# Mutating an antibody Fv against a YppE family protein

The target was a YppE family protein from Bacillaceae, possibly a single domain of it.

Target sequence: MHYPKKLLVDVEIAHKRFHLSKEEGVRGDFHSEVKPFADEVKLAADSWRALASQWIRENRPKNLHANQIETAADYLEVISVQAFFPETSKKRFLDQIQSVEFILNSMIIAVEKAKQ

The site combined two target loops, Gly25 to Phe30 and Phe85 to Ser89, with neighbouring helical residues. These included Lys22 to Glu24, Glu77, Val78, Val81, Gln82 and Arg92.

Starting Fv, heavy and light variable domains: VH: QVQLTESGPGLVAPSQSLSITCTVSGFSLSSSNVHWVRQPPGKGLEWLVVIGYKDRTKYNSALKSRLSISKDNSKSQVFLKMNSLQTDDTAMYYCARAEDQLYWGQGTTLTVSS VL: DIELTQSPATLSVTPGDSVSLSCRASQSILVFLHWYQQKSHESPRLLIKYATELQSGIPSRFSGSGSGTDFTLSINSVETEDFGMYFCQQDLNYPLTFGGGTKLEIK

In silico complex, binder last:
Amino acid sequence: MHYPKKLLVDVEIAHKRFHLSKEEGVRGDFHSEVKPFADEVKLAADSWRALASQWIRENRPKNLHANQIETAADYLEVISVQAFFPETSKKRFLDQIQSVEFILNSMIIAVEKAKQ
Amino acid sequence: QVQLTESGPGLVAPSQSLSITCTVSGFSLSSSNVHWVRQPPGKGLEWLVVIGYKDRTKYNSALKSRLSISKDNSKSQVFLKMNSLQTDDTAMYYCARAEDQLYWGQGTTLTVSS
Amino acid sequence: DIELTQSPATLSVTPGDSVSLSCRASQSILVFLHWYQQKSHESPRLLIKYATELQSGIPSRFSGSGSGTDFTLSINSVETEDFGMYFCQQDLNYPLTFGGGTKLEIK
Repeated sequence: MHYPKKLLVDVEIAHKRFHLSKEEGVRGDFHSEVKPFADEVKLAADSWRALASQWIRENRPKNLHANQIETAADYLEVISVQAFFPETSKKRFLDQIQSVEFILNSMIIAVEKAKQ
Repeated sequence: QVQLTESGPGLVAPSQSLSITCTVSGFSLSSSNVHWVRQPPGKGLEWLVVIGYKDRTKYNSALKSRLSISKDNSKSQVFLKMNSLQTDDTAMYYCARAEDQLYWGQGTTLTVSS
Repeated sequence: DIELTQSPATLSVTPGDSVSLSCRASQSILVFLHWYQQKSHESPRLLIKYATELQSGIPSRFSGSGSGTDFTLSINSVETEDFGMYFCQQDLNYPLTFGGGTKLEIK
């Protein structure tokens, strides 16, 4: 289950890019910056959503639910675009980042516990 | 509270130039983007231009040759200029701050008439 | 440019009716759509941001739904103060674009 760690790297990239967007006050170029990153994140998030949903059905972890997977996947798609928008409020962006990071880390922990 | 207030000449003759001022409070122009949007009477809204907090601009391409935007951060003012006015430039003109949404001013009416 | 098409152009209703207003985008705008109310001689007033988020101070009879290309503003049990113009706006990409509006009027 390698997608949670890859998606955490994508979140870190998005967070760094958001700082640049806020510093410059200018949107990223849609075709050369926003779309390539957003498409890559969406592909990985959709693949993870499918695998994680199946894994939860089979393993029934106590502290991880299917609706959290859906929330994280939806937020990943949105933050991958918002990272390039200085108009996105800091509070909104950081709250979404925290939620995604929490859910991705919860997935990693749940998979590790199931191996024991 | 975020507030934006537009002020302009009201009535202008065709072929003349327009200058409208947006005075803002409750936020800093050095860290916010401000837009201009107009609305002809009984019609829809048309986006005109944005100025960013590092004075970077993006214009509506249909109007770019006639528009210019500038600002003075210390006075909390944004200035819109439009040249070669025609009667179809008659509209309500709004400035708006963008942060997750548009925060609109009250608008100022421009009438272009002989 | 991203075109927003609102329908219907006019809704004539009696207070107490429930209504739905449609906004359709010419390409996916994810959730980057906002709903405004505009009454005569007033500036636009935000109702819903990011397709579904009810703005603070807006009555709970208003709600938004949709993502991608198809969006709906719903008013449950219209009150007399709700009559006026409603428009959607996208901010995914420049130029910012607005729907043509839906007029909600008394029957």

Every structure and binding effect here was computed, and none was measured. Binder residues are labelled heavy or light and numbered sequentially along each chain, without an antibody numbering scheme. Each mutant was compared with its parent, the best design up to that point.

## 1. Heavy p.Glu99Ile and light p.Leu30Met

Heavy Glu99 in CDR-H3 rested against target Ser89, and light Leu30 in CDR-L1 against target Glu77. The double mutant was predicted to perform about on par with the parent, which was kept.

Heavy Ile99 still met Ser89, while light Met30 reached target Val78 and Val81 as well as Glu77. Light Asp91 gained a salt bridge to target Arg27. The extra contacts brought no net benefit, although opposing effects of the two mutations could have cancelled.

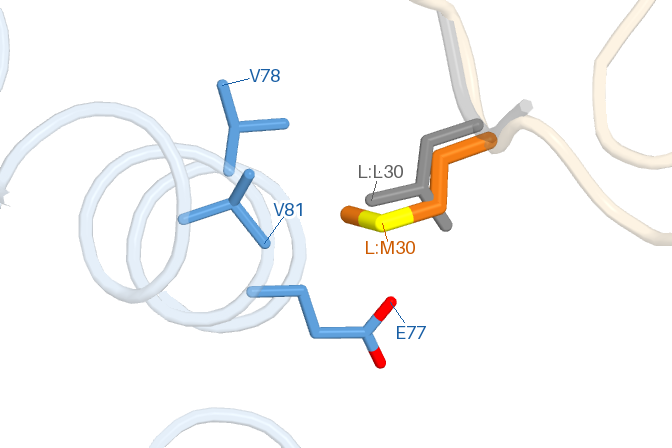
Light p.Leu30Met beside target Glu77, Val78 and Val81, with the old side chain in gray, the new one in orange and target residues in blue. These views use one predicted model apiece and draw its polar contacts as dashes; the discussion ignores those that don't recur across predictions.

## 2. Light p.Glu53Gln

Light Glu53 in CDR-L2 formed a salt bridge with target Arg92. Following p.Glu53Gln, the complex showed severely impaired predicted binding.

Gln53 made no lasting target contact. Light Val31 and Phe32 picked up target Glu77 and Val78, respectively, but the heavy chain lost hydrogen bonds from Asn33 to target Glu87 and from Asp100 to target Ser89, plus the salt bridge from Arg56 to target Glu24. Glutamine is close to glutamate in size, so the missing charge was the likely cause.

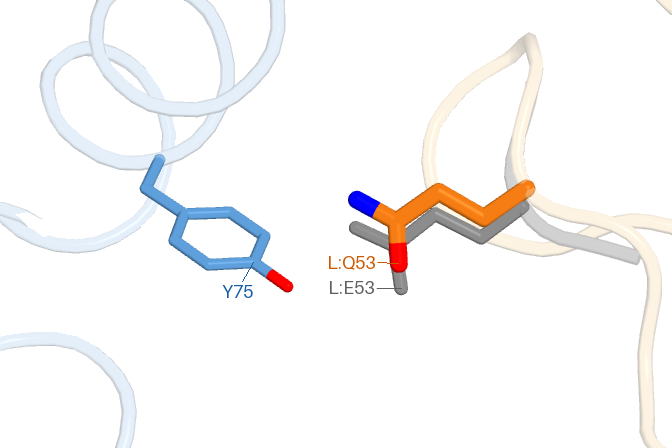
Light p.Glu53Gln near target Tyr75, with the parent superimposed on the mutant's pose.

## 3. Heavy p.Glu99Asp and p.Asp100Thr

Heavy Glu99 touched target Ser89. Its CDR-H3 neighbour Asp100 lay against target Thr88, Ser89 and Arg92, hydrogen-bonded to the Glu87 backbone and to both backbone and side chain of Ser89, and formed a salt bridge with Arg92. Predicted affinity after the two mutations was greatly reduced.

The mutant could not be placed reliably on the target. Threonine cannot form that salt bridge, a plausible explanation, but the shortening at heavy position 99 may also have contributed.

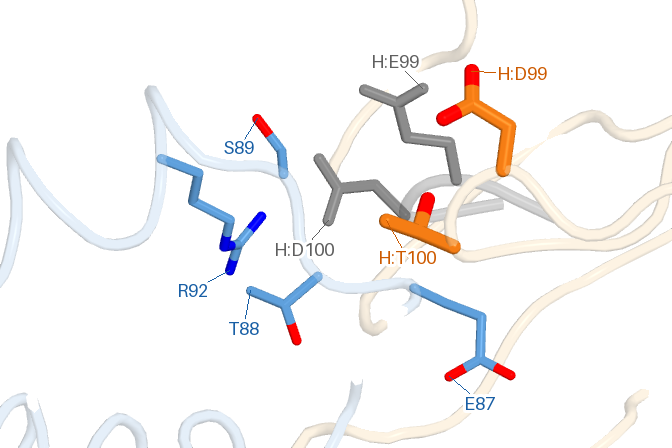
Heavy p.Glu99Asp and p.Asp100Thr with target Glu87, Thr88, Ser89 and Arg92.

## 4. Light p.Glu53Asp

Light Glu53, salt-bridged to target Arg92, was replaced with the shorter acid. Placed in the parent, this mutation shifted predicted binding unfavorably.

Asp53 kept the salt bridge, but light Leu92 lost its backbone hydrogen bond to target Arg27. Reaching Arg92 with a shorter side chain may have displaced the light chain. The penalty was smaller than with glutamine, suggesting that charge mattered most and length also counted.

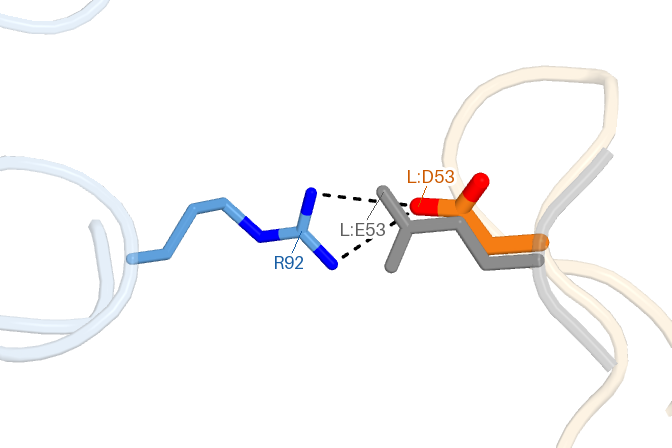
Light p.Glu53Asp with target Arg92.

## 5. Light p.Glu53Ala and p.Asp91Tyr

Light Glu53 paired with target Arg92, while light Asp91 in CDR-L3 made a backbone hydrogen bond to target Arg27. The computed result was a large regression from the parent.

No dependable binding pose emerged. Both mutations removed an acid near a target arginine, and tyrosine added bulk. Given mutant 2, losing the charge at light position 53 might have sufficed, but the effects were not separated.

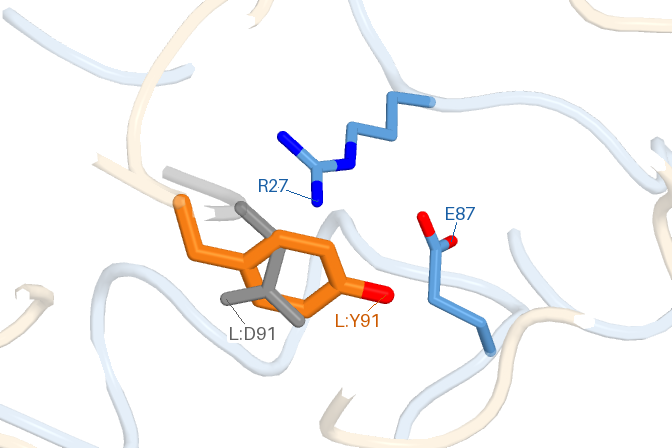
Light p.Asp91Tyr with target Arg27 and Glu87.

## 6. Light p.Val31Thr and p.Leu92Glu

Light Val31 in CDR-L1 only grazed target Val78. Light Leu92 in CDR-L3 leaned on target Phe85 and hydrogen-bonded through its backbone to target Arg27. This mutant was predicted to perform far worse than the parent.

Its placement was uncertain. Both mutations put polar groups beside hydrophobic target residues. Burying a glutamate against Phe85 seemed the costlier change, though neither was tested alone.

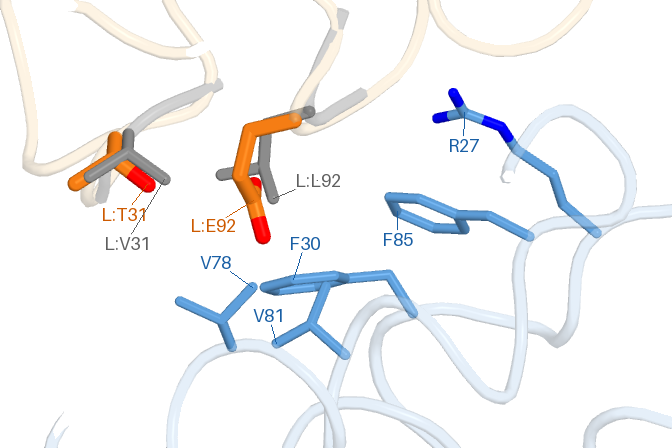
Light p.Val31Thr and p.Leu92Glu, superimposed on the parent's pose, with target Arg27, Phe30, Val78, Val81 and Phe85.

## 7. Heavy p.Ser30Thr and p.Arg56Lys

Heavy Ser30 in CDR-H1 had no persistent target contact. Heavy Arg56 in CDR-H2 formed a salt bridge with target Glu24 and lay against target Val26. Following these mutations, the modelled complex showed improved binding, and the mutant became the parent.

Heavy Thr30 remained out of contact. Heavy Lys56 kept Val26 but no longer bridged to Glu24, while light Asp91 gained a salt bridge to target Arg27. A small adjustment of the pose may have favored that pairing. However, the same bridge had appeared without benefit in mutant 1, and neither mutation could be credited alone.

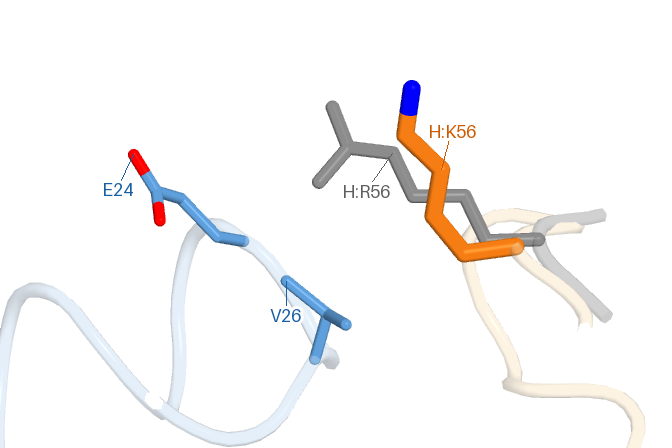
Heavy p.Arg56Lys with target Glu24 and Val26.

## 8. Light p.Tyr94Thr

Light Tyr94 in CDR-L3 lay against target Arg27 and hydrogen-bonded to target Glu87, linking the two target loops. Expected affinity after p.Tyr94Thr was sharply reduced.

Thr94 held no stable target contact, and the bridge from light Asp91 to Arg27 disappeared. Threonine retains a hydroxyl but lacks tyrosine's reach and flat face. The ring had probably helped hold Arg27 in position.

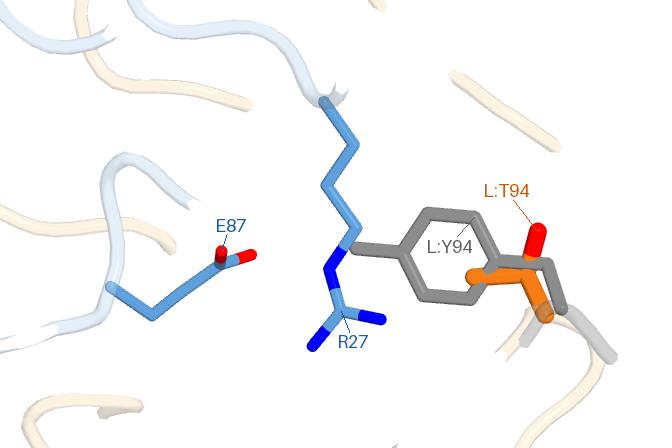
Light p.Tyr94Thr with target Arg27 and Glu87.

## 9. Heavy p.Gly52Thr

Heavy Gly52 in CDR-H2 brushed target Gly25. Introducing threonine shifted predicted binding very unfavorably.

The complex had no trustworthy pose. A branched side chain may have crowded the target loop, or CDR-H2 may have needed a backbone conformation accessible to glycine. The sparse original contact had not meant that the position was free to vary.

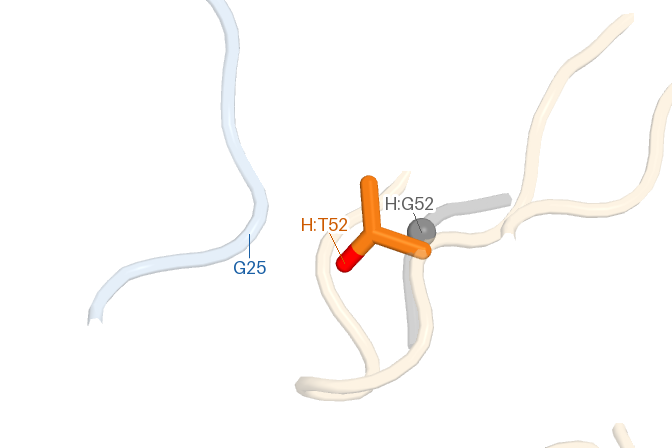
Heavy p.Gly52Thr with target Gly25.

## 10. Heavy p.Asp100Asn and light p.Glu53Asp

Heavy Asp100 gripped target Glu87 to Ser89, and both it and light Glu53 formed salt bridges with target Arg92. The prediction for this pair was a steep regression from the parent.

No well-defined pose was obtained. Light p.Glu53Asp alone had been less damaging in the earlier parent, which suggested an added cost from heavy Asn100. Asparagine preserves aspartate's shape and can hydrogen-bond, but offers Arg92 no negative charge.

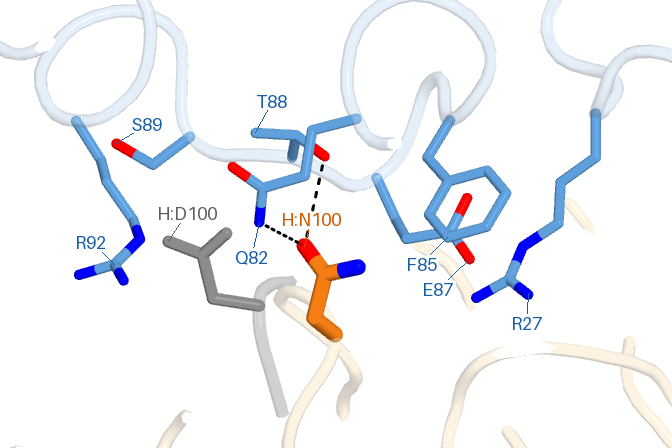
Heavy p.Asp100Asn with target Arg27, Gln82, Phe85, Glu87, Thr88, Ser89 and Arg92.

## 11. Heavy p.Lys56Leu

Heavy Lys56 rested on target Val26. The leucine mutant was predicted to bind much less well than the parent.

Leu56 still touched Val26, but light Asp91 lost its salt bridge to target Arg27. Both arginine and lysine had served here, so a long, positive side chain probably suited the acidic surroundings of target Glu23 and Glu24, even without a direct salt bridge.

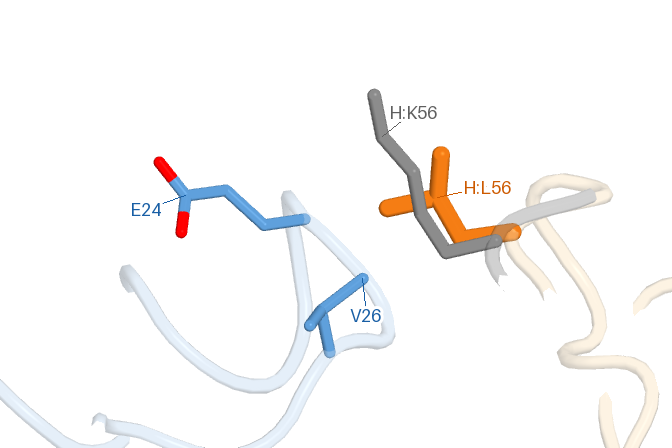
Heavy p.Lys56Leu with target Glu24 and Val26.

## 12. Heavy p.Glu99Leu

In this parent, heavy Glu99 made only glancing contact with target Glu87 and Ser89. Following p.Glu99Leu, the complex showed greatly impaired computed binding.

Leu99 settled against Ser89 and heavy Asn33 gained a hydrogen bond to the target Gly25 backbone, while heavy Asp100 lost contact with target Thr88. Disturbance of Asp100 was a possible cause. Isoleucine had been tolerated in mutant 1, albeit with a second mutation and another parent, so loss of charge alone was not a convincing explanation.

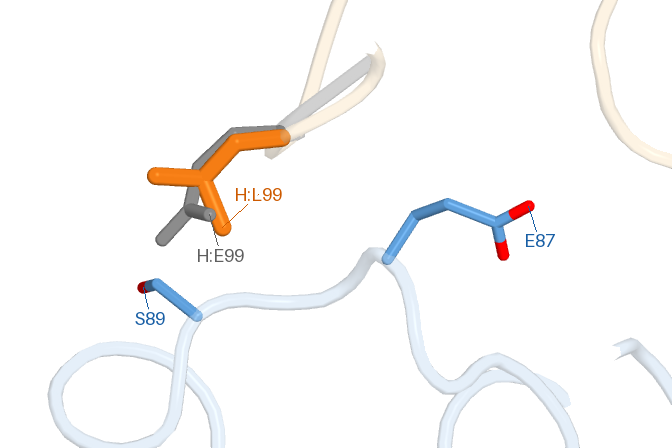
Heavy p.Glu99Leu with target Glu87 and Ser89.

## 13. Light p.Tyr50Leu

Light Tyr50 in CDR-L2 lay against target Arg92. Predicted affinity after p.Tyr50Leu was greatly improved, and this mutant became the parent.

Leu50 contacted target Val78 instead. The smaller aliphatic side chain probably fitted that hydrophobic helix surface better. The gain came despite the loss of hydrogen bonds from heavy Asn33 to target Glu87 and from heavy Asp100 to the target Ser89 side chain, and of contact between heavy Lys54 and target Glu24. Those interactions were apparently dispensable.

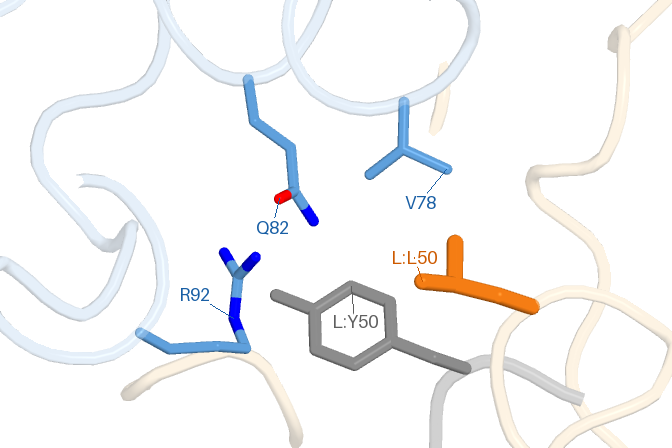
Light p.Tyr50Leu with target Val78, Gln82 and Arg92.

## 14. Heavy p.Tyr53Arg

Heavy Tyr53 in CDR-H2 hydrogen-bonded to the target Lys22 backbone and covered target Gly25 and Pro86. Arginine at this position shifted predicted binding strongly for the worse.

The mutant's position on the target remained unresolved. A flat ring suits the shallow surface of glycine and proline. Flexible arginine probably matched it poorly and may have brought positive charge too near Lys22.

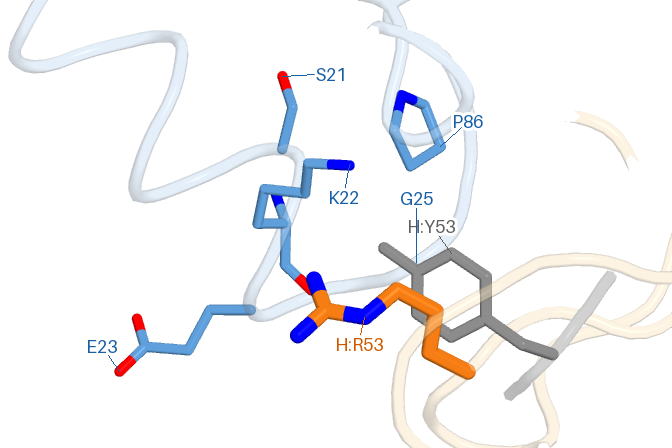
Heavy p.Tyr53Arg with target Ser21, Lys22, Glu23, Gly25 and Pro86.

## 15. Heavy p.Asp100Glu and light p.Asp91Tyr

Heavy Asp100 still held the backbone of target Glu87 and Ser89, touched Thr88 and paired with Arg92. Light Asp91 hydrogen-bonded through its backbone to target Arg27. The computed outcome was a major regression from the parent.

No reliable pose was found. Glutamate kept the charge but may have been too long for the loop, while tyrosine may have crowded Arg27. Neither mutation was tested alone, so the cause stayed open.

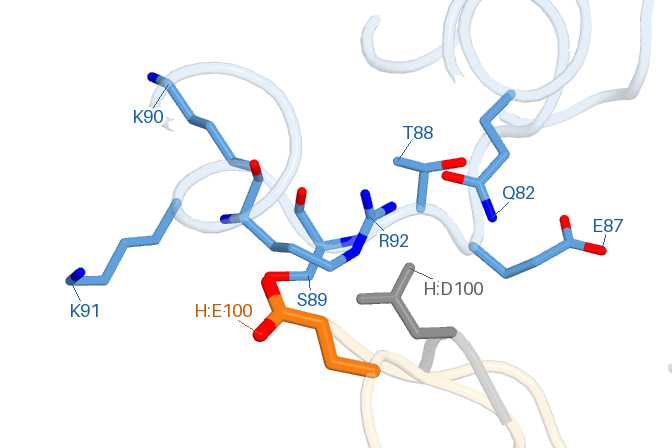
Heavy p.Asp100Glu, superimposed on the parent's pose, with target Gln82, Glu87, Thr88, Ser89, Lys90, Lys91 and Arg92.

## The best design

Mutant 13 was the best overall, carrying heavy p.Ser30Thr, heavy p.Arg56Lys and light p.Tyr50Leu. It was predicted to bind far better than the starting Fv, with a confidently modelled interface.

Final sequence: VH: QVQLTESGPGLVAPSQSLSITCTVSGFSLTSSNVHWVRQPPGKGLEWLVVIGYKDKTKYNSALKSRLSISKDNSKSQVFLKMNSLQTDDTAMYYCARAEDQLYWGQGTTLTVSS VL: DIELTQSPATLSVTPGDSVSLSCRASQSILVFLHWYQQKSHESPRLLIKLATELQSGIPSRFSGSGSGTDFTLSINSVETEDFGMYFCQQDLNYPLTFGGGTKLEIK

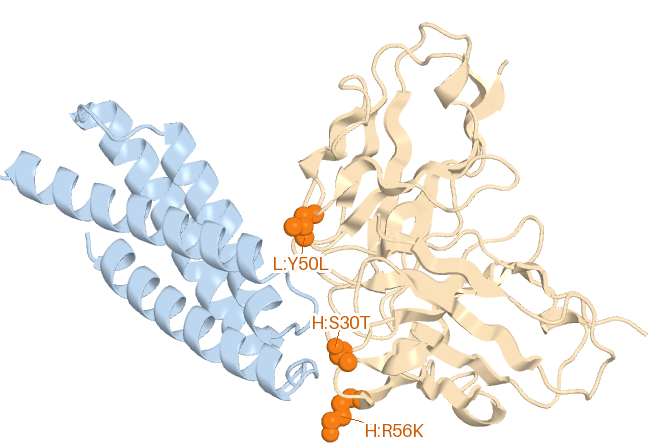
The final complex, with the target in pale blue, the binder in pale orange and side chains that differ from the start as orange spheres.

## What the target wanted from a binder

The predictions favored negative charge near target Arg92. Heavy Asp100 supplied it while holding the Glu87 to Ser89 loop, although its replacements were only tested alongside other mutations. Glutamate was preferred at light position 53, even though its salt bridge was not evident in the final model.

Hydrophobic side chains suited the patch formed by target Phe30, Val78 and Val81. Light Leu50 gave the clearest predicted gain, alongside light Phe32 and Leu92. Target Arg27 was held by the ring of light Tyr94 and the backbones of light Asp91 and Leu92. In CDR-H2, the models favored glycine at heavy position 52, tyrosine at 53 over target Gly25 and Pro86, and a long basic residue at 56 beside target Val26.

The predictions argued against neutralizing the acids near Arg92, adding bulk at heavy Gly52, replacing heavy Tyr53 with arginine or light Tyr94 with threonine, and placing leucine at heavy position 56 or 99. Paired mutations also cast doubt on tyrosine at light position 91 and glutamate at light position 92. Well-matched shape and charge appeared to matter more than additional contacts.